# Design review: a minibinder against oxidized purine nucleoside triphosphate hydrolase

The starting design is a largely helical minibinder of 84 residues. Its target is an oxidized purine nucleoside triphosphate hydrolase from Negativicutes, or possibly one domain of it.

Target sequence: MRDTSLVYPVDSRGRVLLGRKKRGMGFGKWNGFGGKIEKGETMRQCAVRELREECGLIARTQDLELAAELYFQNTEDPEWSHAGIVYLVRIWSGAPAVSDEMEPRWFSPDALPFDRMWQADCQWLPLILKGKKIRGVIHFAEDGDTVTGYEFSEMK

Starting design: MKVGDEEISDEELLAAFRAVKETIQRDFDANPYHLFLALGASRELARLLYRAFSEVVNDVPDEPTEEELRAAVERMKAYIEARQ

A model of the two together, with the target as the first chain:
């Protein structure tokens, strides 16, 4: 599988911007902004491209803060795996706008909508919002959502 | 298309894609892997269909034309064939 980017904008009050998925995989779930890497781009370039496409925010690649390097593995078929590179961003231009893919909304970190997010997100998102920088493996069942295990360690 | 000992026709794959896409658009708890199993796929086929579906579905409009659905099916087949 292709590796993916994920970006969470964080404002000066510590709120995080999430998008509610309007179509496709994860319809109705809240997530950060991102997608699969395209040929010829770096992961940071992928991240800023997807951020603009999905919610209209324009960020520079140097303003992305690496927050997590996650490796998603299927427990029954480890070859069906990919990396997810997670960034926070605090500096951008523009304002959040609804796109064809996402409806953006600000959330307090104390009121994250985990019951309407992918099952794994509650394992790592709170850590990076508290300022941890993590690397880890998340194991999934064949349904690609049920978490069967995880290991995290703090990066430098 | 053949996957292991199983065969799935283009029409069967088109019908499955439409049904799974429509279900997940109305039920955010629905999971494509389990939906493919419920449609009769083996675990091996359902796993590959799920992966191919996830690669393709985000590029398909909410109310796709039949032509757009057929194009999605061709992309799913290509994805699966490249990984066999």
């Amino acid at each position: 599988m292709r590796d993916t980017s994920l970006v969470y904008p964080v404002d000066s009050r510590g709120r995080v911007l999430l998008g509610r998925k309007k179509r496709g995989m994860g319809f109705g779930k809240w997530n950060g902004f991102g997608g699969k890497i395209e040929k010829g781009e770096t992961m940071r370039q992928c991240a800023v491209r997807e951020l603009r496409e999905e919610c209209g925010l324009i960020a520079r690649t140097q303003d992305l803060e690496l927050a997590a390097e996650l490796y998603f593995q299927n427990t029954e078929d480890p070859e069906w795996s990919h990396a997810g590179i997670v960034y926070l961003v605090r500096i951008w231009s523009g304002a959040p706008a609804v796109s064809d893919e996402m409806e953006p909304r600000w959330f307090s970190p104390d009121a994250l909508p985990f019951d309407r997010m992918w099952q794994a997100d509650c394992q790592w998102l709170p850590l990076i919002l508290k300022g941890k920088k993590i690397r880890g493996v998340i194991h999934f069942a064949e349904d690609g959502d049920t978490v069967t295990g995880y290991e995290f360690s703090e990066m430098k | 298309m053949k996957v292991g000992d199983e065969e799935i026709s283009d029409e069967e794959l088109l019908a499955a894609f439409r049904a799974v896409k429509e279900t997940i658009q109305r039920d955010f708890d629905a999971n494509p892997y389990h939906l493919f199993l419920a449609l009769g796929a083996s675990r091996e086929l359902a796993r590959l269909l799920y992966r191919a579906f996830s690669e393709v579905v985000n590029d398909v409009p909410d109310e796709p034309t039949e032509e757009e659905l057929r194009a999605a099916v061709e992309r799913m087949k290509a994805y699966i064939e490249a990984r066999q």

All structures and binding outcomes here are computed, and none is measured in the lab.

The binder's Pro32, Tyr50, Phe53, Ser54 and Val57 gather around Met25, in a loop of the target. Binder Asn31, Tyr33, His34 and Arg43 meet a second, acidic loop at target Glu142 and Asp143. Binder Phe28 rests against target Gly28 and Arg116, while the binder's third helix also reaches target Arg2, Asp77 and Trp80.

## The Met25 loop and nearby basic residues

Step 1 changes the binder's Glu55 to Asp and Pro61 to Gln, a pair predicted to be about neutral for affinity. The shorter acid on helix 3 trades a salt bridge with target Arg2 for one with Lys36, plausibly an even exchange. Binder loop position 61 only grazes target Arg23 with either side chain. The starting design stays.

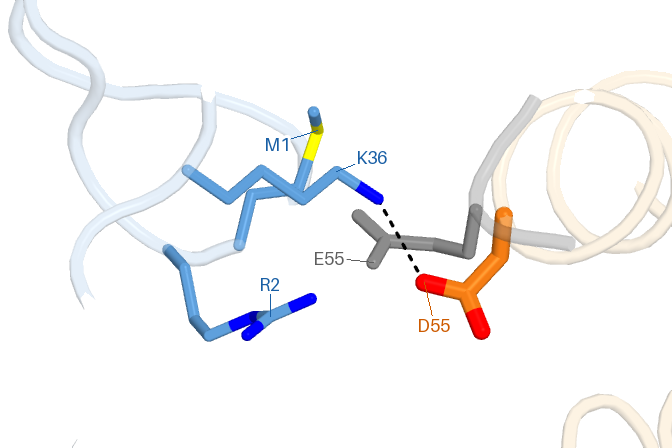
Binder Glu55 to Asp, with the old side chain in gray, the new one in orange, and target Met1, Arg2 and Lys36 in blue. Only one of the repeated predictions is pictured each time, with dashes for its possible hydrogen bonds; some don't hold up in repeat predictions, and the text doesn't count them.

In step 2, Gln25 to Asn and Asn58 to Asp make a binder predicted to be superior to the best design so far. On helix 3, Asp58 keeps the hydrogen bond to the backbone of target Met25, and adds a salt bridge with Lys21 and a backbone hydrogen bond to Arg23. On helix 1, Asn25 bonds to the backbone of target Gly24, where Gln only brushes Phe27. Binder Ile24, Val60 and Asp62 also engage this loop, although Glu55 loses target Arg2. A closer hold on the loop probably explains the gain, which cannot be assigned to either substitution alone. Both carry forward.

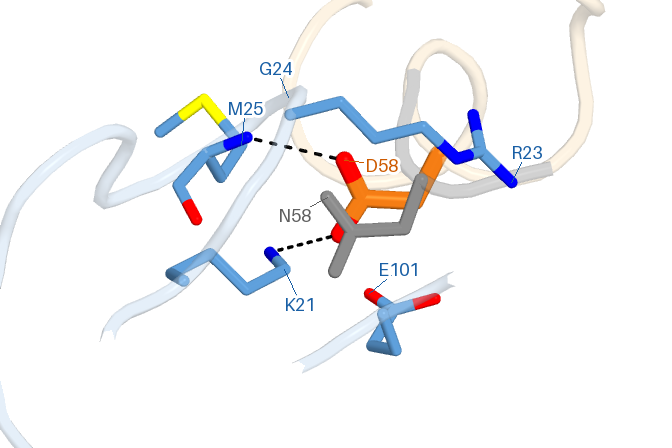
Binder Asn58 to Asp, with target Lys21, Arg23, Gly24, Met25 and Glu101.

Step 3, Glu55 to Trp with Asp58 to Tyr, is expected to render the binder far less potent than the best design so far. The two acids pair with target Lys36 and Lys21 respectively, and bulky aromatics cannot supply that charge. This is a likely cause, but the variant has no reliable placement from which to read new contacts. Neither substitution is kept.

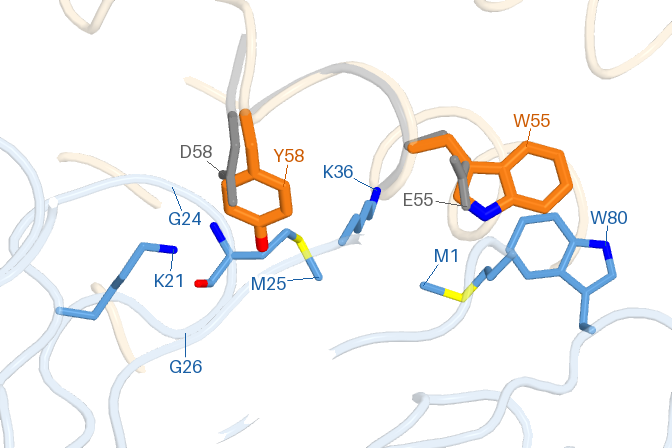
Binder Asp58 to Tyr and Glu55 to Trp, laid onto the earlier design's pose, with target residues including Lys21, Met25, Lys36 and Trp80.

Step 4 sets Pro32 to Trp and Arg47 to Ala against the best design so far, and predicted binding is worse. Trp32, on helix 2, still touches target Met25, but binder Phe53 and Ser54 lose it, suggesting that the large ring crowds its neighbors. Ala47, on helix 3, hardly reaches target Glu142, which the arginine lies against. Both are dropped.

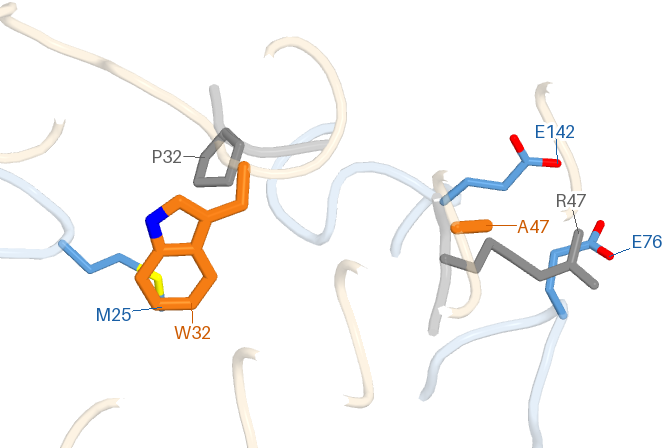
Binder Arg47 to Ala and Pro32 to Trp, with target Met25, Glu76 and Glu142.

Step 5 brings Phe28 to Ile and Pro61 to Lys, with a computed effect that is favorable for binding. Both lie in binder loops. Ile28 covers the same target residues as Phe (Gly28, Lys29 and Arg116), and Lys61 gains only a glancing contact with target Arg23. The contacts do not explain the improvement. Both carry forward.

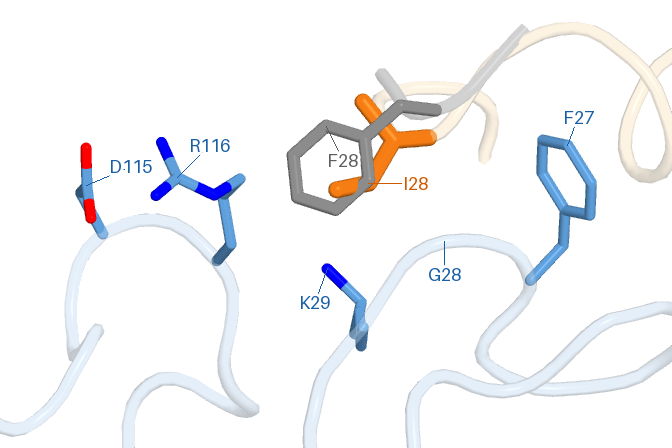
Binder Phe28 to Ile, with target Phe27, Gly28, Lys29, Asp115 and Arg116.

## The acidic loop and the surface around Trp80

Step 6 changes Tyr33 to Phe and Val60 to Leu, and the predicted outcome is essentially no change in binding. Without the hydroxyl, position 33 on helix 2 loses its hydrogen bond to target Glu142, but the ring still lies on Glu142 and Asp143. Binder loop position 60 holds target Arg23 through its backbone, which either side chain allows. Neither substitution is kept.

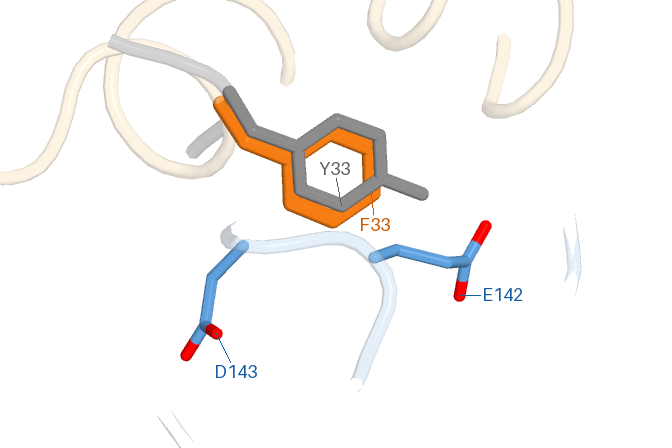
Binder Tyr33 to Phe, with target Glu142 and Asp143.

In step 7, Arg43 to Gln and Ser54 to Arg, both on helix 3, are modelled as roughly affinity-neutral. Gln43 gives up the salt bridge to target Glu142, but binder Arg51 forms one, so neighboring arginines may cover for each other. Arg54 stays against target Met25 and loses the backbone hydrogen bond to Lys36. The best design so far is unchanged.

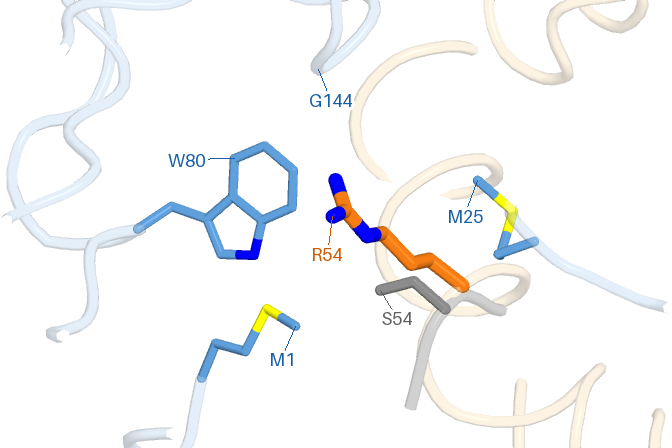
Binder Ser54 to Arg, with target Met1, Met25, Trp80 and Gly144.

Step 8 combines Ile24 to Met, Arg26 to Leu and Arg51 to Leu, making the binder far inferior in predicted binding. On helix 1, position 24 shifts from target Gly24 to Met25, position 26 loses its faint touch on target Phe27, and binder Asn25 lets go of target Arg23 and Gly24. On helix 3, Leu51 retains target Trp80 but cannot form the salt bridge with Asp77. Lost polar contacts at either site could be responsible. All three are discarded.

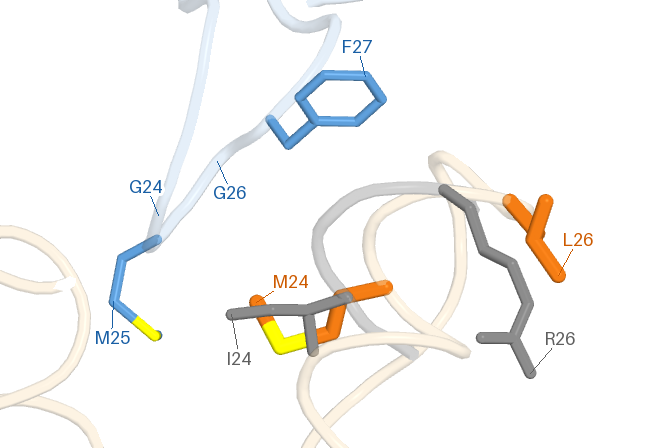
Binder Ile24 to Met and Arg26 to Leu, with target Gly24, Met25, Gly26 and Phe27.

Step 9 introduces Arg26 to Tyr, Asn31 to His and Arg47 to His, which are expected to leave the binder far less potent. Positions 26 and 31 keep their contacts. His47 replaces the salt bridge to target Glu142 with a hydrogen bond to its backbone, and picks up Asp77 and Trp80. Meanwhile binder Phe53, Ser54 and Val57 all leave target Met25. Helix 3 appears to shift, gaining contacts that do not make up for the lost packing. None of these is kept.

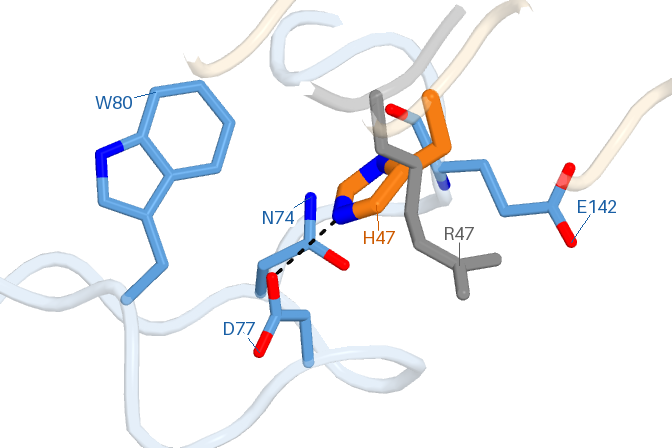
Binder Arg47 to His, with target Asn74, Asp77, Trp80 and Glu142.

## Helix 3 over Met25 and the flanking loops

Step 10 compares Tyr50 to Arg and Val57 to Glu with the best design so far, and computed binding is about equivalent. Arg50 stays beside target Gly144, bonds to the backbone of Asp143 and pairs with Asp145. Binder Glu57 keeps target Met25 and adds a hydrogen bond to its backbone. These gains may be offset as binder Asp58 loses target Lys21 and binder Ser54 loses Met25. The pair is set aside.

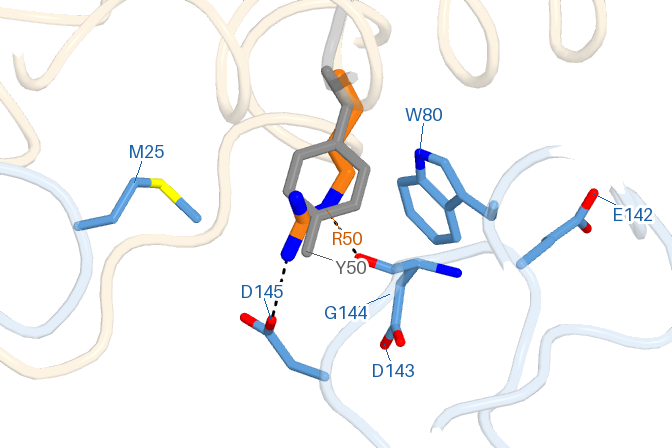
Binder Tyr50 to Arg, with target Met25, Trp80 and Glu142 through Asp145.

Step 11 makes Tyr33 to Phe, Ser54 to Ala and Arg83 to His, and the predicted effect on binding is favorable. Phe33 again sheds the hydrogen bond to target Glu142, and His83, on helix 4, leaves target Trp80 as binder Tyr50 gains it. Ala54 preserves serine's contacts with target Met25 and Lys36. Alanine favors helices and suits a nonpolar neighbor such as methionine, which may help, although its contribution is not isolated. All three carry forward.

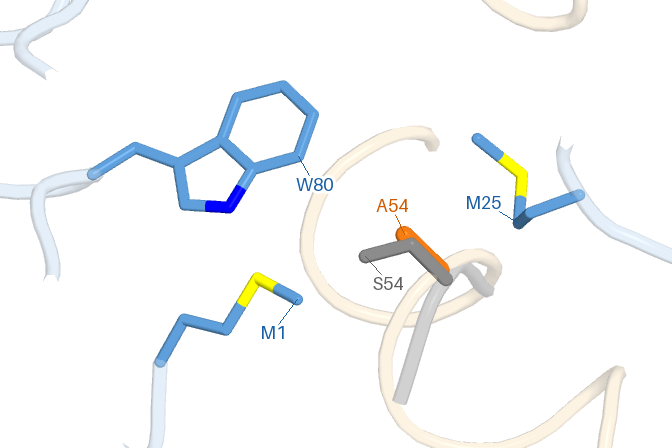
Binder Ser54 to Ala, with target Met1, Met25 and Trp80.

Step 12 changes Asp27 to Asn and Phe53 to Val, and the outcome is a large decline in predicted binding. Beforehand, the binder's loop residue Asp27 only skims target Phe27, whereas Phe53 presses on target Met25. Removing that ring seems the likelier cause, but the substitutions come together and the variant's position on the target is uncertain. Both are dropped.

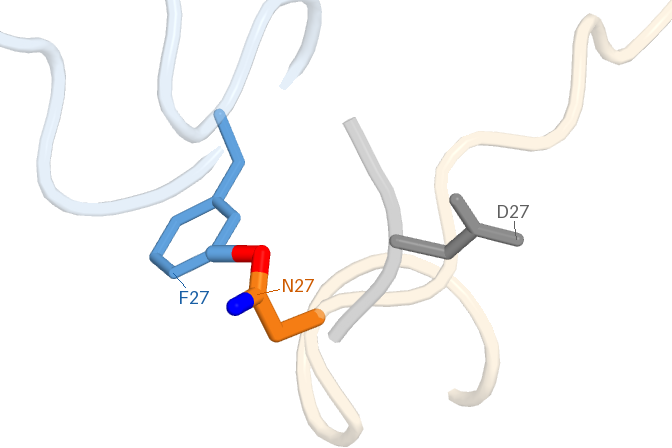
Binder Asp27 to Asn, with target Phe27.

In step 13, Glu6 to Arg, Ala52 to Gly and Asp62 to Ala are together modelled as affinity-enhancing. Positions 6, on strand 2, and 52, on helix 3, make no lasting contact with the target before or after. Loop position 62 mostly withdraws from target Arg23. The contacts offer no clear reason for the gain. All three carry forward.

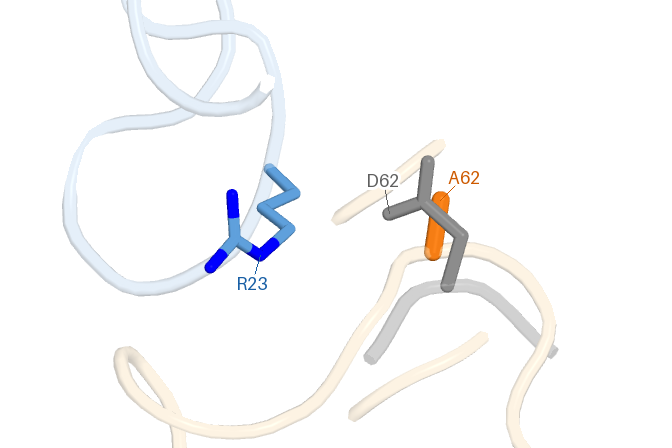
Binder Asp62 to Ala, with target Arg23.

Step 14 returns Ile28 to Phe and Asp58 to Asn, making the binder far inferior to the best design so far in predicted binding. Ile28 sits on target Gly28, Lys29 and Arg116, and Asp58 joins target Lys21, Arg23 and Met25. The variant cannot be placed with confidence. Losing the charge opposite Lys21 may matter, but the starting design docks with both Phe28 and Asn58, so the effect probably depends on the surrounding sequence. Ile28 and Asp58 stay.

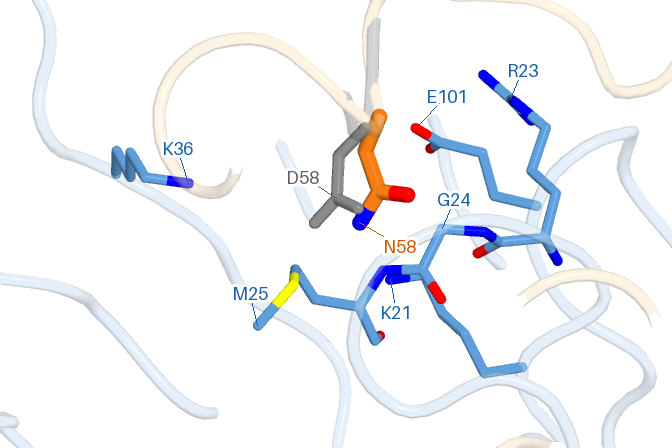
Binder Asp58 to Asn, laid onto the earlier design's pose, with target Lys21, Arg23, Gly24, Met25, Lys36 and Glu101.

Step 15, Phe53 to His with Ala54 to Tyr, is expected to make the binder less potent. His53 still meets target Met25, while Tyr54 leaves it for target Met1, Arg2, Lys36 and His82. Binder Val57 also loses Met25, and Asp58 loses its salt bridge to target Lys21. The tyrosine may draw helix 3 away from contacts more useful than those it adds. Neither substitution is kept.

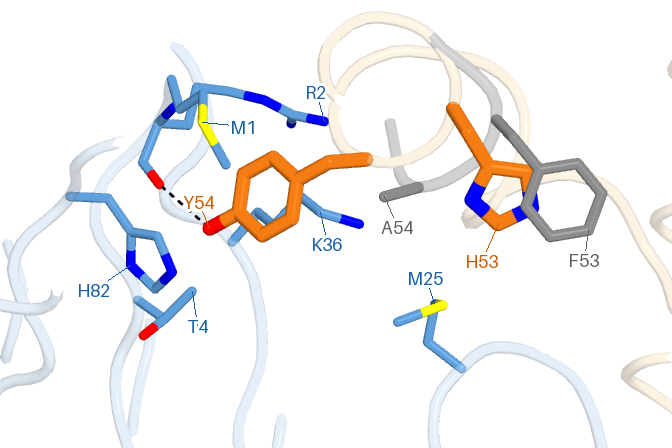
Binder Ala54 to Tyr and Phe53 to His, with target Met1, Arg2, Thr4, Met25, Lys36 and His82.

Step 16 sets Ile28 to Ser and His34 to Ser against the best design so far, and computed binding is worse. Ser28 touches target Phe27 in place of Gly28, Lys29 and Arg116, and Ser34, on helix 2, no longer reaches target Asp143. Serine is probably too small to cover one or both surfaces. Both are dropped.

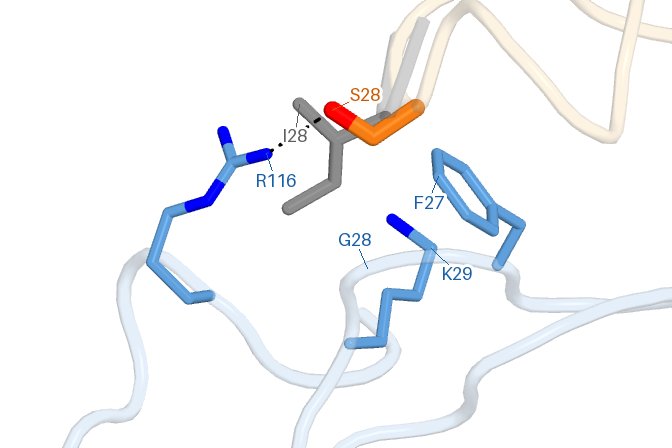
Binder Ile28 to Ser, with target Phe27, Gly28, Lys29 and Arg116.

## The interface as a whole

The best design overall comes from step 13 and also carries the substitutions of steps 2, 5 and 11. It is predicted to bind far better than the starting design, with a confidently modelled interface.

Final design: MKVGDREISDEELLAAFRAVKETINRDIDANPFHLFLALGASRELARLLYRGFAEVVDDVKAEPTEEELRAAVERMKAYIEAHQ

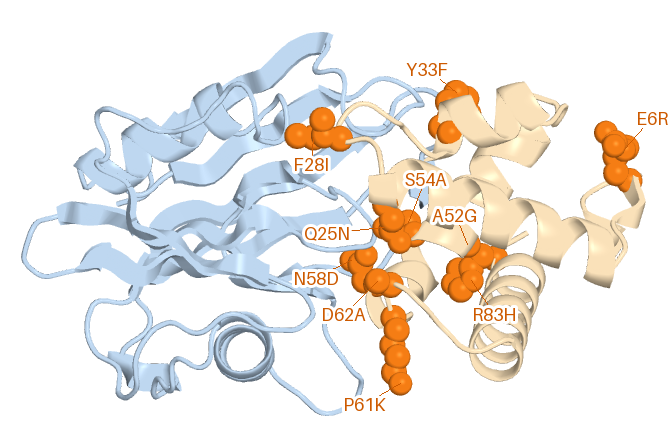
The final complex, with the target in pale blue, the binder in pale orange, and side chains that differ from the start as orange spheres.

The predictions favor a nonpolar cradle for target Met25, built from binder Pro32, aromatic Tyr50 and Phe53, a small Ala54, and Val57. They also favor polar anchors on the same stretch of target: binder Asp58 opposite Lys21 and the Met25 backbone, and binder Asn25 at the Gly24 backbone. A hydrophobic Ile28 suits the patch at target Gly28, Lys29 and Arg116.

On the acidic side, the favored design sets binder Arg43, Arg47 and Arg51 against target Glu76, Asp77 and Glu142, with binder Asn31, Phe33 and His34 covering Asp143. The hydroxyl at position 33 appears dispensable, and Arg43, Tyr50 and Val57 are replaceable in the combinations tried.

Because every step changes several residues, the cautions are inferences. The predictions argue against removing the charge at binder positions 47, 51 or 58, shrinking 28, 34 or 53, and placing large aromatics at 32 or 54. Above all, they disfavor new contacts that come at the cost of opening the cradle around Met25.